The target is UPF0225 protein XC_4246 from Xanthomonas campestris pv. campestris.

Target sequence (residues cited without a prefix): MSPSTPTDPCPCGRAAGYAQCCGQYHAGAAAPDAETLMRARYSAYVRRNVDYLLASWHPSTRPAELALDEGGRTTWLGLNVQRAIATGADTAEVVFLARYRIGGGSAVRMTEHSRFVREDGHWYYLDAR

Starting antibody Fv (heavy chain H:, light chain L:, each numbered sequentially): VH: QVQLVQSGAEVKKPGASVKVSCKASGYTFTSYIIHWVRQAPGQGLEWMGRIITDSGNTKYAPRLQDRVTMTRDTSTSTVYMELSSLRSEDTAVYYCARPKVRPPWYWGQGTTVTVSS VL: DVVMTQSPLSLPVTLGQPASISCKSSQSLTRYSGYTFLNWFQQRPGQSPRRLIYWASNRASGVPDRFSGSGSGTDFTLKISRVEAEDVGVYYCMQDFGAPFTFGQGTRLEIK

Predicted complex (target, then binder):
Amino acid sequence: MSPSTPTDPCPCGRAAGYAQCCGQYHAGAAAPDAETLMRARYSAYVRRNVDYLLASWHPSTRPAELALDEGGRTTWLGLNVQRAIATGADTAEVVFLARYRIGGGSAVRMTEHSRFVREDGHWYYLDAR
Amino acid sequence: QVQLVQSGAEVKKPGASVKVSCKASGYTFTSYIIHWVRQAPGQGLEWMGRIITDSGNTKYAPRLQDRVTMTRDTSTSTVYMELSSLRSEDTAVYYCARPKVRPPWYWGQGTTVTVSS
Amino acid sequence: DVVMTQSPLSLPVTLGQPASISCKSSQSLTRYSGYTFLNWFQQRPGQSPRRLIYWASNRASGVPDRFSGSGSGTDFTLKISRVEAEDVGVYYCMQDFGAPFTFGQGTRLEIK
């Protein structure tokens, strides 16, 4: 056990335990910016928190059907936020790299350019470019 | 302030087309999605489709998909809804809207389209 | 598409009495999540629709507490505990899980 490592590290990669990091947003706190929301959504994928994923997804762009049959086979390997950009007072974009593996397969690298909007003090995920 | 201002009333003959405009202001146009909803006289609300204003990608109600086209012009912050092969049952008030997760939605003022011979 | 079916389609009510409107979806709105993306809209005569209830049971700001929503899965209810004259209009349930959004047929509430 490392003294500098939290006992339940947040999946998003920030140096904090889950409860003090993304766990607070999963429990209902509003994410303060789009990068924090994106990290909380990544942590929700890792923890299979479907409620958070749907509640933070704007209905205009949320898919009508979810592909949930892969939840038990996906192993998330890490997140690297490359850029977070305010595009307006209530709009932002985040570019990130996520790594994952399905079953015993090879690691997959996914780069995404995600869009976000703020409504009534809450950030929501829109879509990828 | 968020505003959606629609073009004026139209009278059309059966078989013609109509193109209704919706000009957005008070927010970053390309960062939000515009939906279209219509209401025939004395009838309920019908969702027609939505357009992602950044990409131009659309999704239409299956009942209308063969006749409806939505486009946008990012330089004027304007969305267009075109309905072709008009029938008398297309007589309705047409609304553009910007739905929100939490109430209220932002609505345009509505555009009356009358289809008559 | 998720079909939304309301009953009754016409609802005459005496002032001060309760009213109840039912909505049924063709697919469960909780099949992926405990969140229920079910809305109730009110449309007063000559006005644009107004969202009263979101997430099945959450009242919008400024909506009187005599309005309440309940239900999960496929069966949902809007209740008005004491109908007032300004409640006259048409009420729609609507699902917004994802596009296409779909509305119920509407329930016309009238004072008898």

All structures and effects described here are computed, and none has been measured in an experiment.

Problem: What does H:P103->N + L:S33->K do to the starting design?

Solution: Predicted binding is slightly stronger, and this variant becomes the parent sequence. Proline only grazes target D120, whereas the asparagine rests against it and donates a hydrogen bond, which proline cannot do. L:K33 gives up the serine's packing on target D51 and L54 and bonds to D51 through its backbone. The new bond to D120 may explain the gain, but the two edits are not separated.

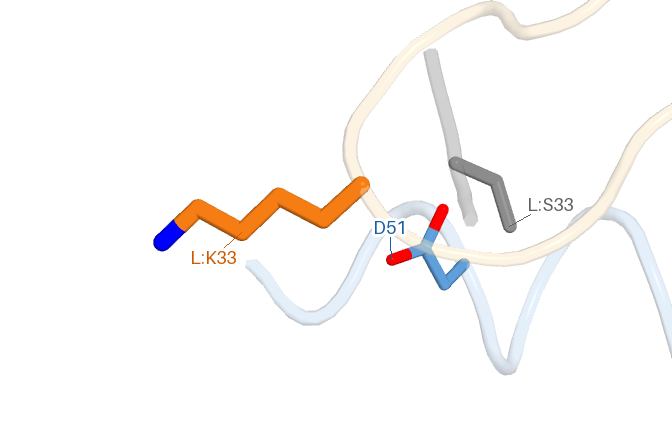
L:S33->K beside target D51, with the old binder laid onto the new pose, the old side chain gray, the new one orange and the target blue. Each close-up shows one of several predicted models, with close polar atoms joined by dashes; the text follows the consensus of the predictions, so the two can differ.

Problem: How does H:N103->K compare with the parent sequence?

Solution: Predicted affinity is far lower, so asparagine stays. Lysine replaces the hydrogen bond to target D120 with a salt bridge, which looks favorable in isolation. However, H:V101 loses contact with target H58, and L:Y32 with V50 and L54. Fitting the longer side chain may shift the wider interface.

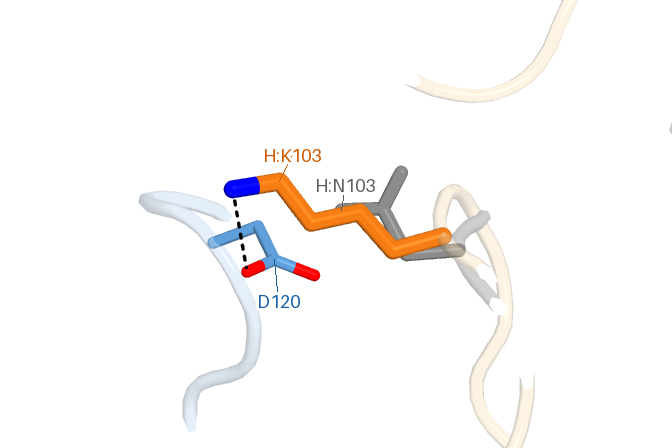
H:N103->K beside target D120.

Problem: What follows from H:K100->R + L:Y32->G?

Solution: Computed binding is about the same, and the parent sequence is kept. Arginine still lies against target E119 but lacks the lysine's salt bridge to D120. Glycine gives up the tyrosine's packing on V50 and L54. New contacts from H:V101 and H:R102 to target E119 may offset these losses.

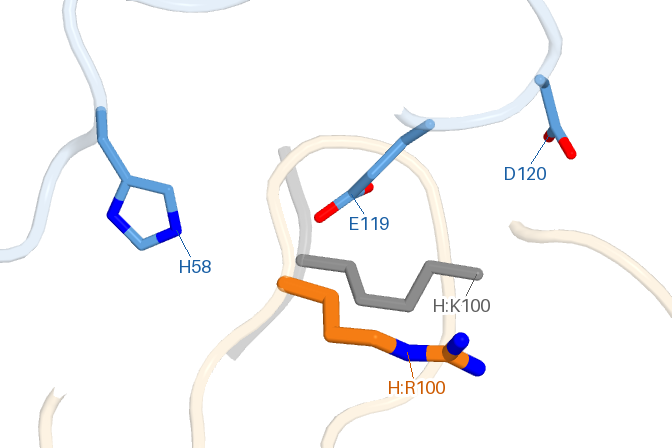
H:K100->R with target H58, E119 and D120.

Problem: What is the effect of H:I52->K + L:Y35->A + L:F97->Y + L:G98->F?

Solution: Predicted binding is far weaker, and the edits are dropped. The variant has no reliable modelled complex, so only the old contacts offer clues. H:I52 sits against target T61, L:Y35 against D51 and A55, and L:F97 against L54 and A64. All three change while a bulky ring arrives near target R62, so no single cause stands out.

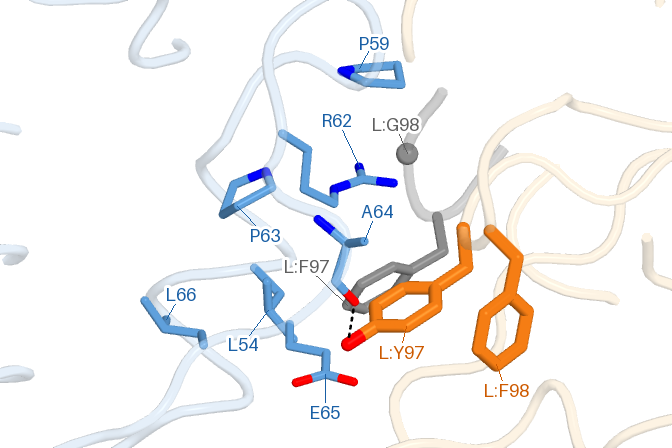
L:F97->Y + L:G98->F with target L54, P59 and R62 through L66.

Problem: How does H:K100->R + L:Y32->G + L:G34->R + L:F97->L fare?

Solution: Predicted affinity is higher, and all four edits enter the parent sequence. L:R34 keeps the backbone hydrogen bond to target D51, packs against that residue and adds hydrogen bonds to the backbone of H26 and A27. Arginine's length and multiple donors suit such a reach. L:L97 makes lighter contact than the phenylalanine, and H:R100 again lacks the salt bridge to D120. Since the first two edits are about neutral as a pair, the gain probably involves the other two, with L:R34 offering the clearer explanation.

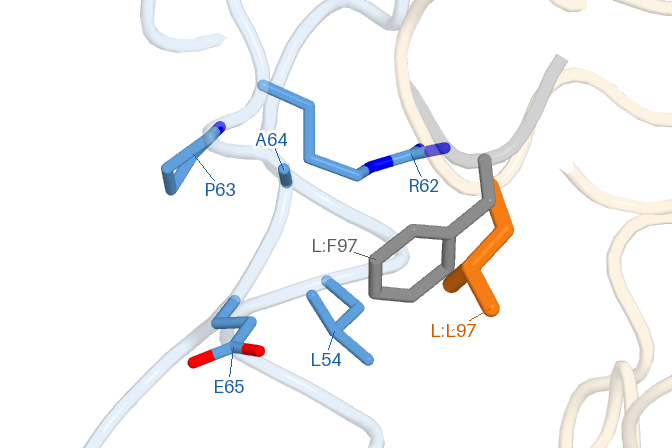
L:F97->L with target L54 and R62 through E65.

Problem: What happens with H:Y32->E + L:G32->Y + L:R34->S + L:F37->K?

Solution: Computed binding goes down sharply, and the parent sequence stands. No dependable pose emerges. Charged residues replace the rings that cover target V117 (H:Y32) and L54, A55 and R62 (L:F37), and serine is probably too short to reach H26 and A27. Any of these could contribute.

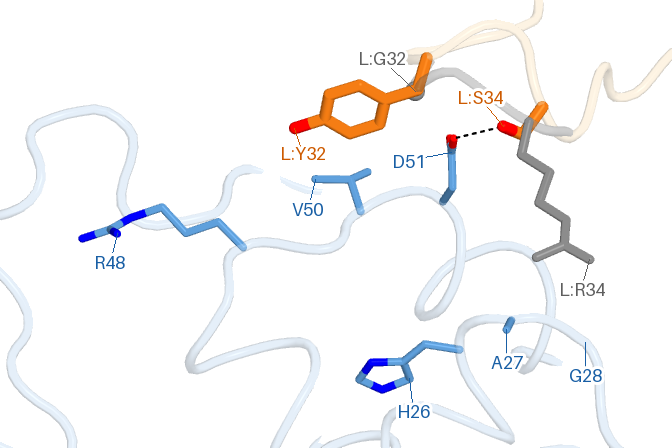
L:R34->S + L:G32->Y with target H26, A27, G28, R48, V50 and D51.

Problem: What does H:I52->K + H:P99->Y do?

Solution: Predicted binding is much weaker, and neither edit is kept. The binder cannot be placed with confidence. Lysine puts a charge where isoleucine meets target T61, while tyrosine replaces a compact proline close to H58, S60 and E119, possibly crowding the site or reshaping the loop.

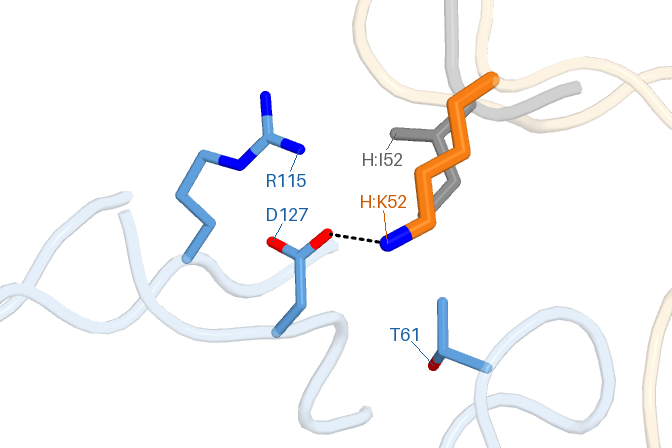
H:I52->K with target T61, R115 and D127.

Problem: How does the design respond to H:P99->L + L:F101->L?

Solution: Predicted affinity is lower, so the variant is set aside. H:L99 gains contact with target P59, but L:L101 loses the phenylalanine's hold on that same residue. Contacts with T61, E119 and D51 are lost elsewhere. Aromatic rings pack well against proline, and the new leucine contact may be a poor substitute.

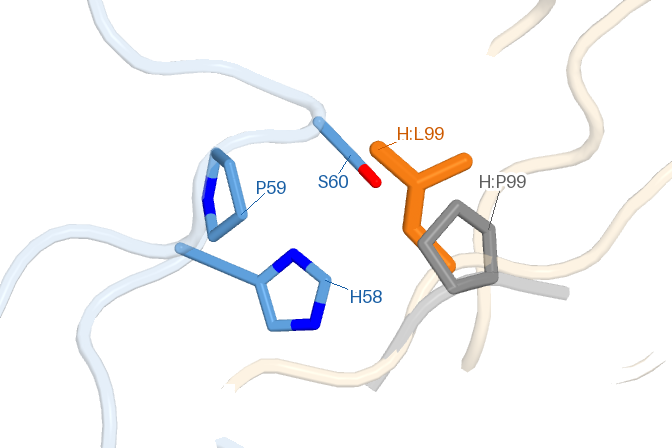
H:P99->L with target H58, P59 and S60.

Problem: What comes of H:R100->K + L:R31->Y + L:F37->Y + L:D96->S?

Solution: Computed binding goes far down, and the edits are discarded. The local contacts do not explain this well: lysine regains the salt bridge to target D120, and the tyrosines bond to the backbone of L66 and A55. The cost may lie in L:S96 lacking the packing on P59, or in the bonds lost from L:R34 to A27 and from L:Y35 to D51.

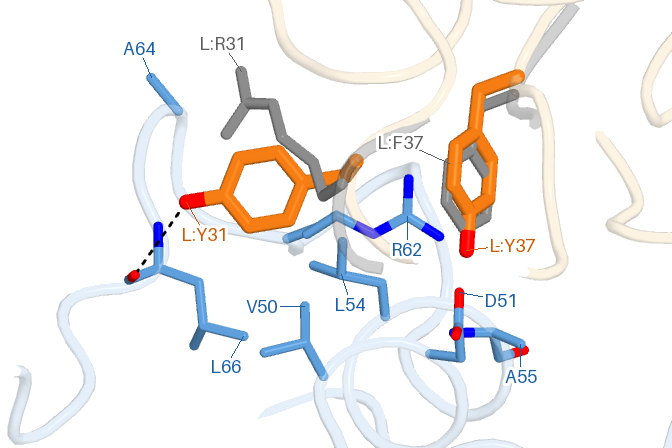
L:F37->Y + L:R31->Y with target V50, L54, A55, R62 and L66.

Problem: What changes with H:R100->K + H:V101->P?

Solution: Predicted binding is weaker, leaving the parent sequence in place. Lysine trades packing on target E119 for a salt bridge to D120. Proline keeps the valine's contacts with H58, P59 and Y124, but it has no backbone NH, and the hydrogen bond to E119 disappears. That is a plausible cause, though it is not isolated.

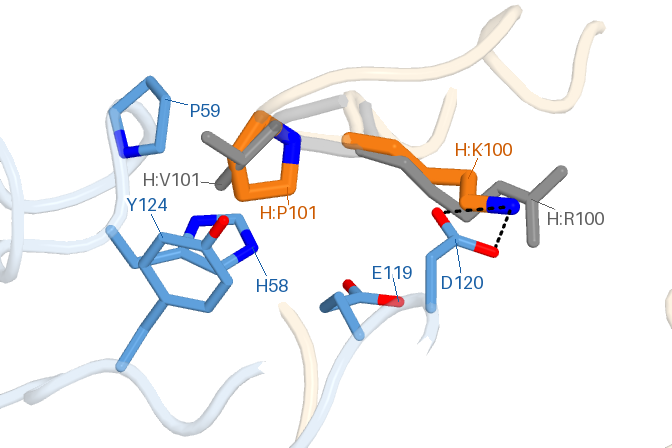
H:V101->P + H:R100->K with target H58, P59, E119, D120 and Y124.

Problem: Where does H:S31->L + L:R34->G lead?

Solution: Predicted affinity is much lower, and both edits are left behind. H:L31, like the serine, only skims the target, though its neighbors lose contacts with R115, V117 and T61. Glycine retains the backbone bond to D51 but has no side chain to reach H26 and A27. This fits a useful role for L:R34, although the heavy-chain edit may share the blame.

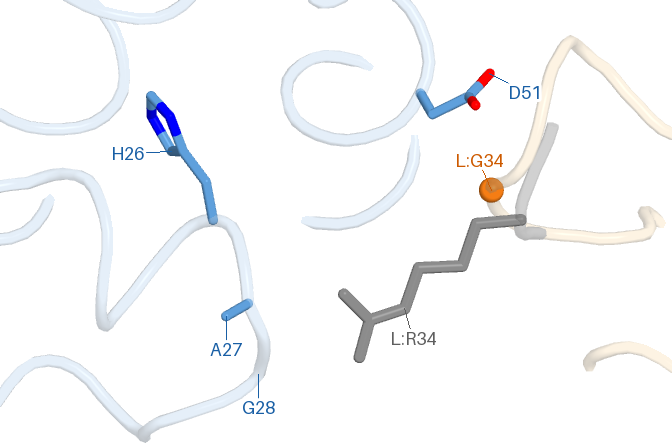
L:R34->G with target H26, A27, G28 and D51.

Problem: What is the effect of H:R102->N?

Solution: Computed binding goes down steeply, so arginine is retained. In the parent sequence it lies against target H122 and hydrogen-bonds to both H122 and Y124. The variant gives no trustworthy pose, but asparagine is probably too short to do the same. As a lone edit, it ties the loss to this position.

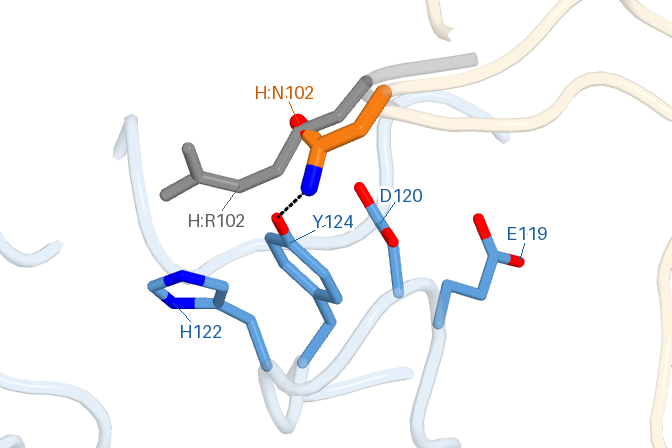
H:R102->N with target E119, D120, H122 and Y124.

Problem: How does L:G32->K + L:Y35->I fare?

Solution: Predicted binding is far weaker, and the parent sequence is unchanged. L:K32 gains packing and a backbone bond with target D51. L:I35 still meets A55 but loses both of the tyrosine's interactions with D51, and L:K33 loses its bond there too. The loop's fit around D51 may matter more than an extra positive charge nearby.

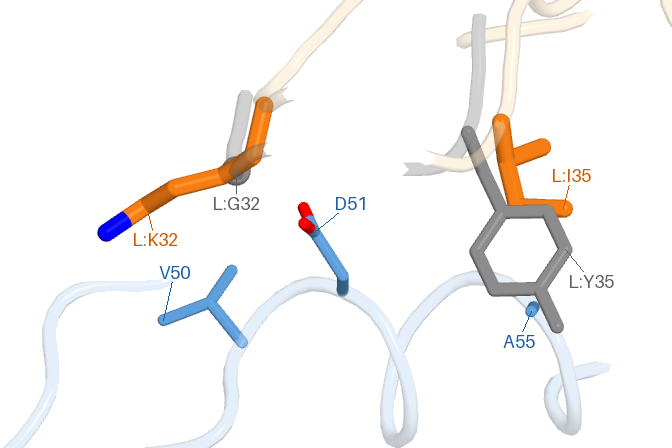
L:Y35->I + L:G32->K with target V50, D51 and A55.

Problem: What follows from H:V101->N + L:R34->V?

Solution: Predicted affinity is far lower, and neither edit carries forward. With no reliable pose, the reasons are inferred from the parent sequence. A polar amide replaces the valine nestled among target H58, P59 and Y124, while the valine side chain at L:34 cannot make the arginine's hydrogen bonds to H26 and A27.

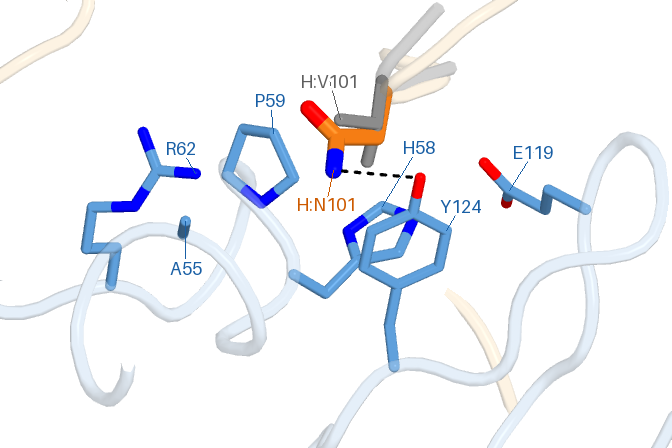
H:V101->N with target A55, H58, P59, R62, E119 and Y124.

Problem: What does H:P99->N + H:R102->M do?

Solution: Computed binding goes down by a wide margin, and the variant is dropped. Its placement on the target is uncertain. Methionine is long but lacks the donors that arginine offers target H122 and Y124, which suggests that length alone is not enough. Removing the proline may also loosen the loop.

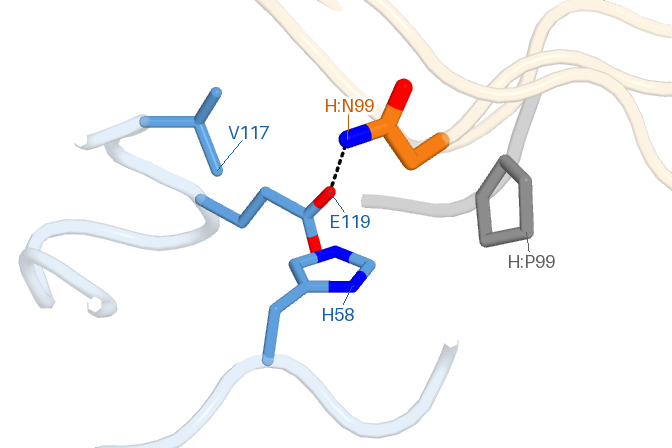
H:P99->N with target H58, V117 and E119, the old binder laid onto the new pose.

Problem: What happens with L:A99->I?

Solution: Predicted binding is slightly stronger, and the edit joins the parent sequence. Alanine only brushes target A64, whereas isoleucine forms a backbone-to-backbone hydrogen bond with R62. The branched side chain may therefore help indirectly, by positioning the loop. Elsewhere, H:Y32 gains contacts with target D90, R118 and E119, while some with R115 and T61 are lost.

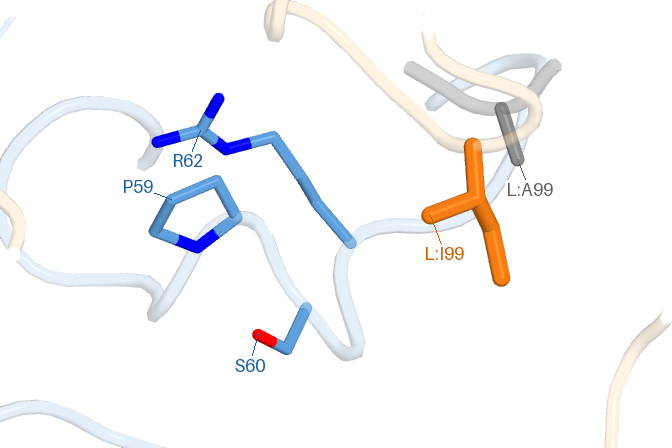
L:A99->I with target P59, S60 and R62.

Problem: How does H:H35->Y + H:N103->K + L:G98->D + L:F101->V compare with the parent sequence?

Solution: Predicted affinity is much lower, and the edits are not adopted. No convincing complex is modelled. Tyrosine may crowd target S60, to which H:H35 hydrogen-bonds, and valine removes the ring that rests on P59. H:N103->K is already costly alone in an earlier variant, so the other edits' shares are unknown.

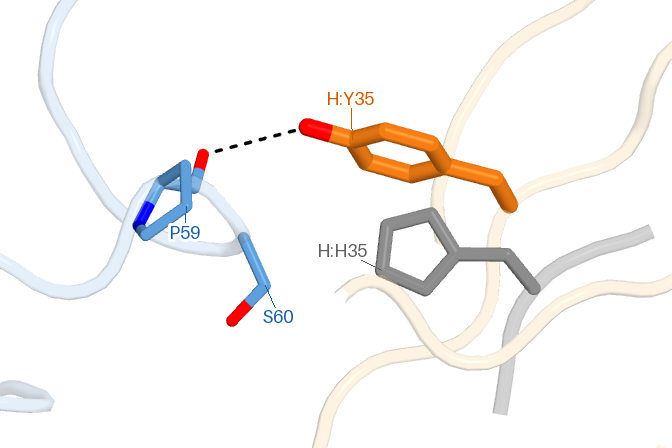
H:H35->Y with target P59 and S60.

The best design overall carries H:K100->R + H:P103->N + L:Y32->G + L:S33->K + L:G34->R + L:F97->L + L:A99->I. Its predicted binding is far stronger than that of the starting design, and its interface is modelled with confidence.

Final sequence: VH: QVQLVQSGAEVKKPGASVKVSCKASGYTFTSYIIHWVRQAPGQGLEWMGRIITDSGNTKYAPRLQDRVTMTRDTSTSTVYMELSSLRSEDTAVYYCARPRVRNPWYWGQGTTVTVSS VL: DVVMTQSPLSLPVTLGQPASISCKSSQSLTRGKRYTFLNWFQQRPGQSPRRLIYWASNRASGVPDRFSGSGSGTDFTLKISRVEAEDVGVYYCMQDLGIPFTFGQGTRLEIK

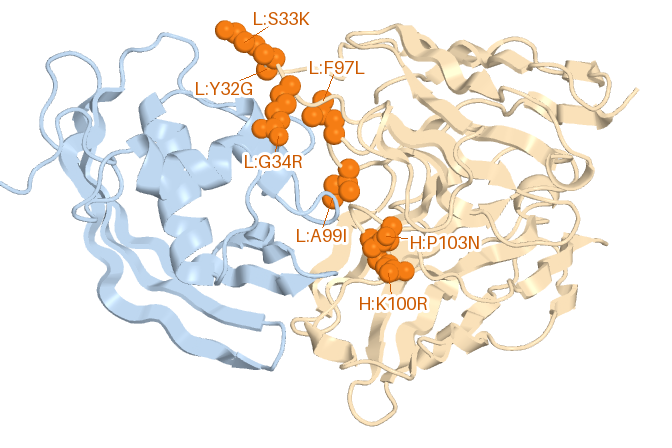
The whole final complex, with the target pale blue, the binder pale orange and the side chains that differ from the start as orange spheres.

On the heavy chain, the predictions favor a CDR-H3 loop fitted closely to the target around E119 to Y124. The clearest preferences are arginine at H:102, bonding to H122 and Y124, and asparagine at H:103, bonding to D120. H:101 appears to need a small nonpolar side chain with a free backbone NH, while H:100 seems to accept lysine or arginine. In the final model, H:H35 and H:R50 hold target S60, H:Y32 covers V117, and H:D54 pairs with R115.

On the light chain, they favor backbone hydrogen bonds from L:33 to L:35 around target D51, with arginine at L:34 reaching H26 and A27. Aromatic rings at L:35, L:37 and L:101 cover target L54, A55 and P59. The CDR-L3 backbone engages R62, helped slightly by isoleucine at L:99.

The predictions argue against asparagine at H:102 and lysine at H:103. Less certainly, because those edits come in combinations, they disfavor replacing H:I52, H:P99, H:V101, L:R34 or those three aromatic residues. An added salt bridge or hydrogen bond does not ensure higher predicted affinity when contacts are lost elsewhere.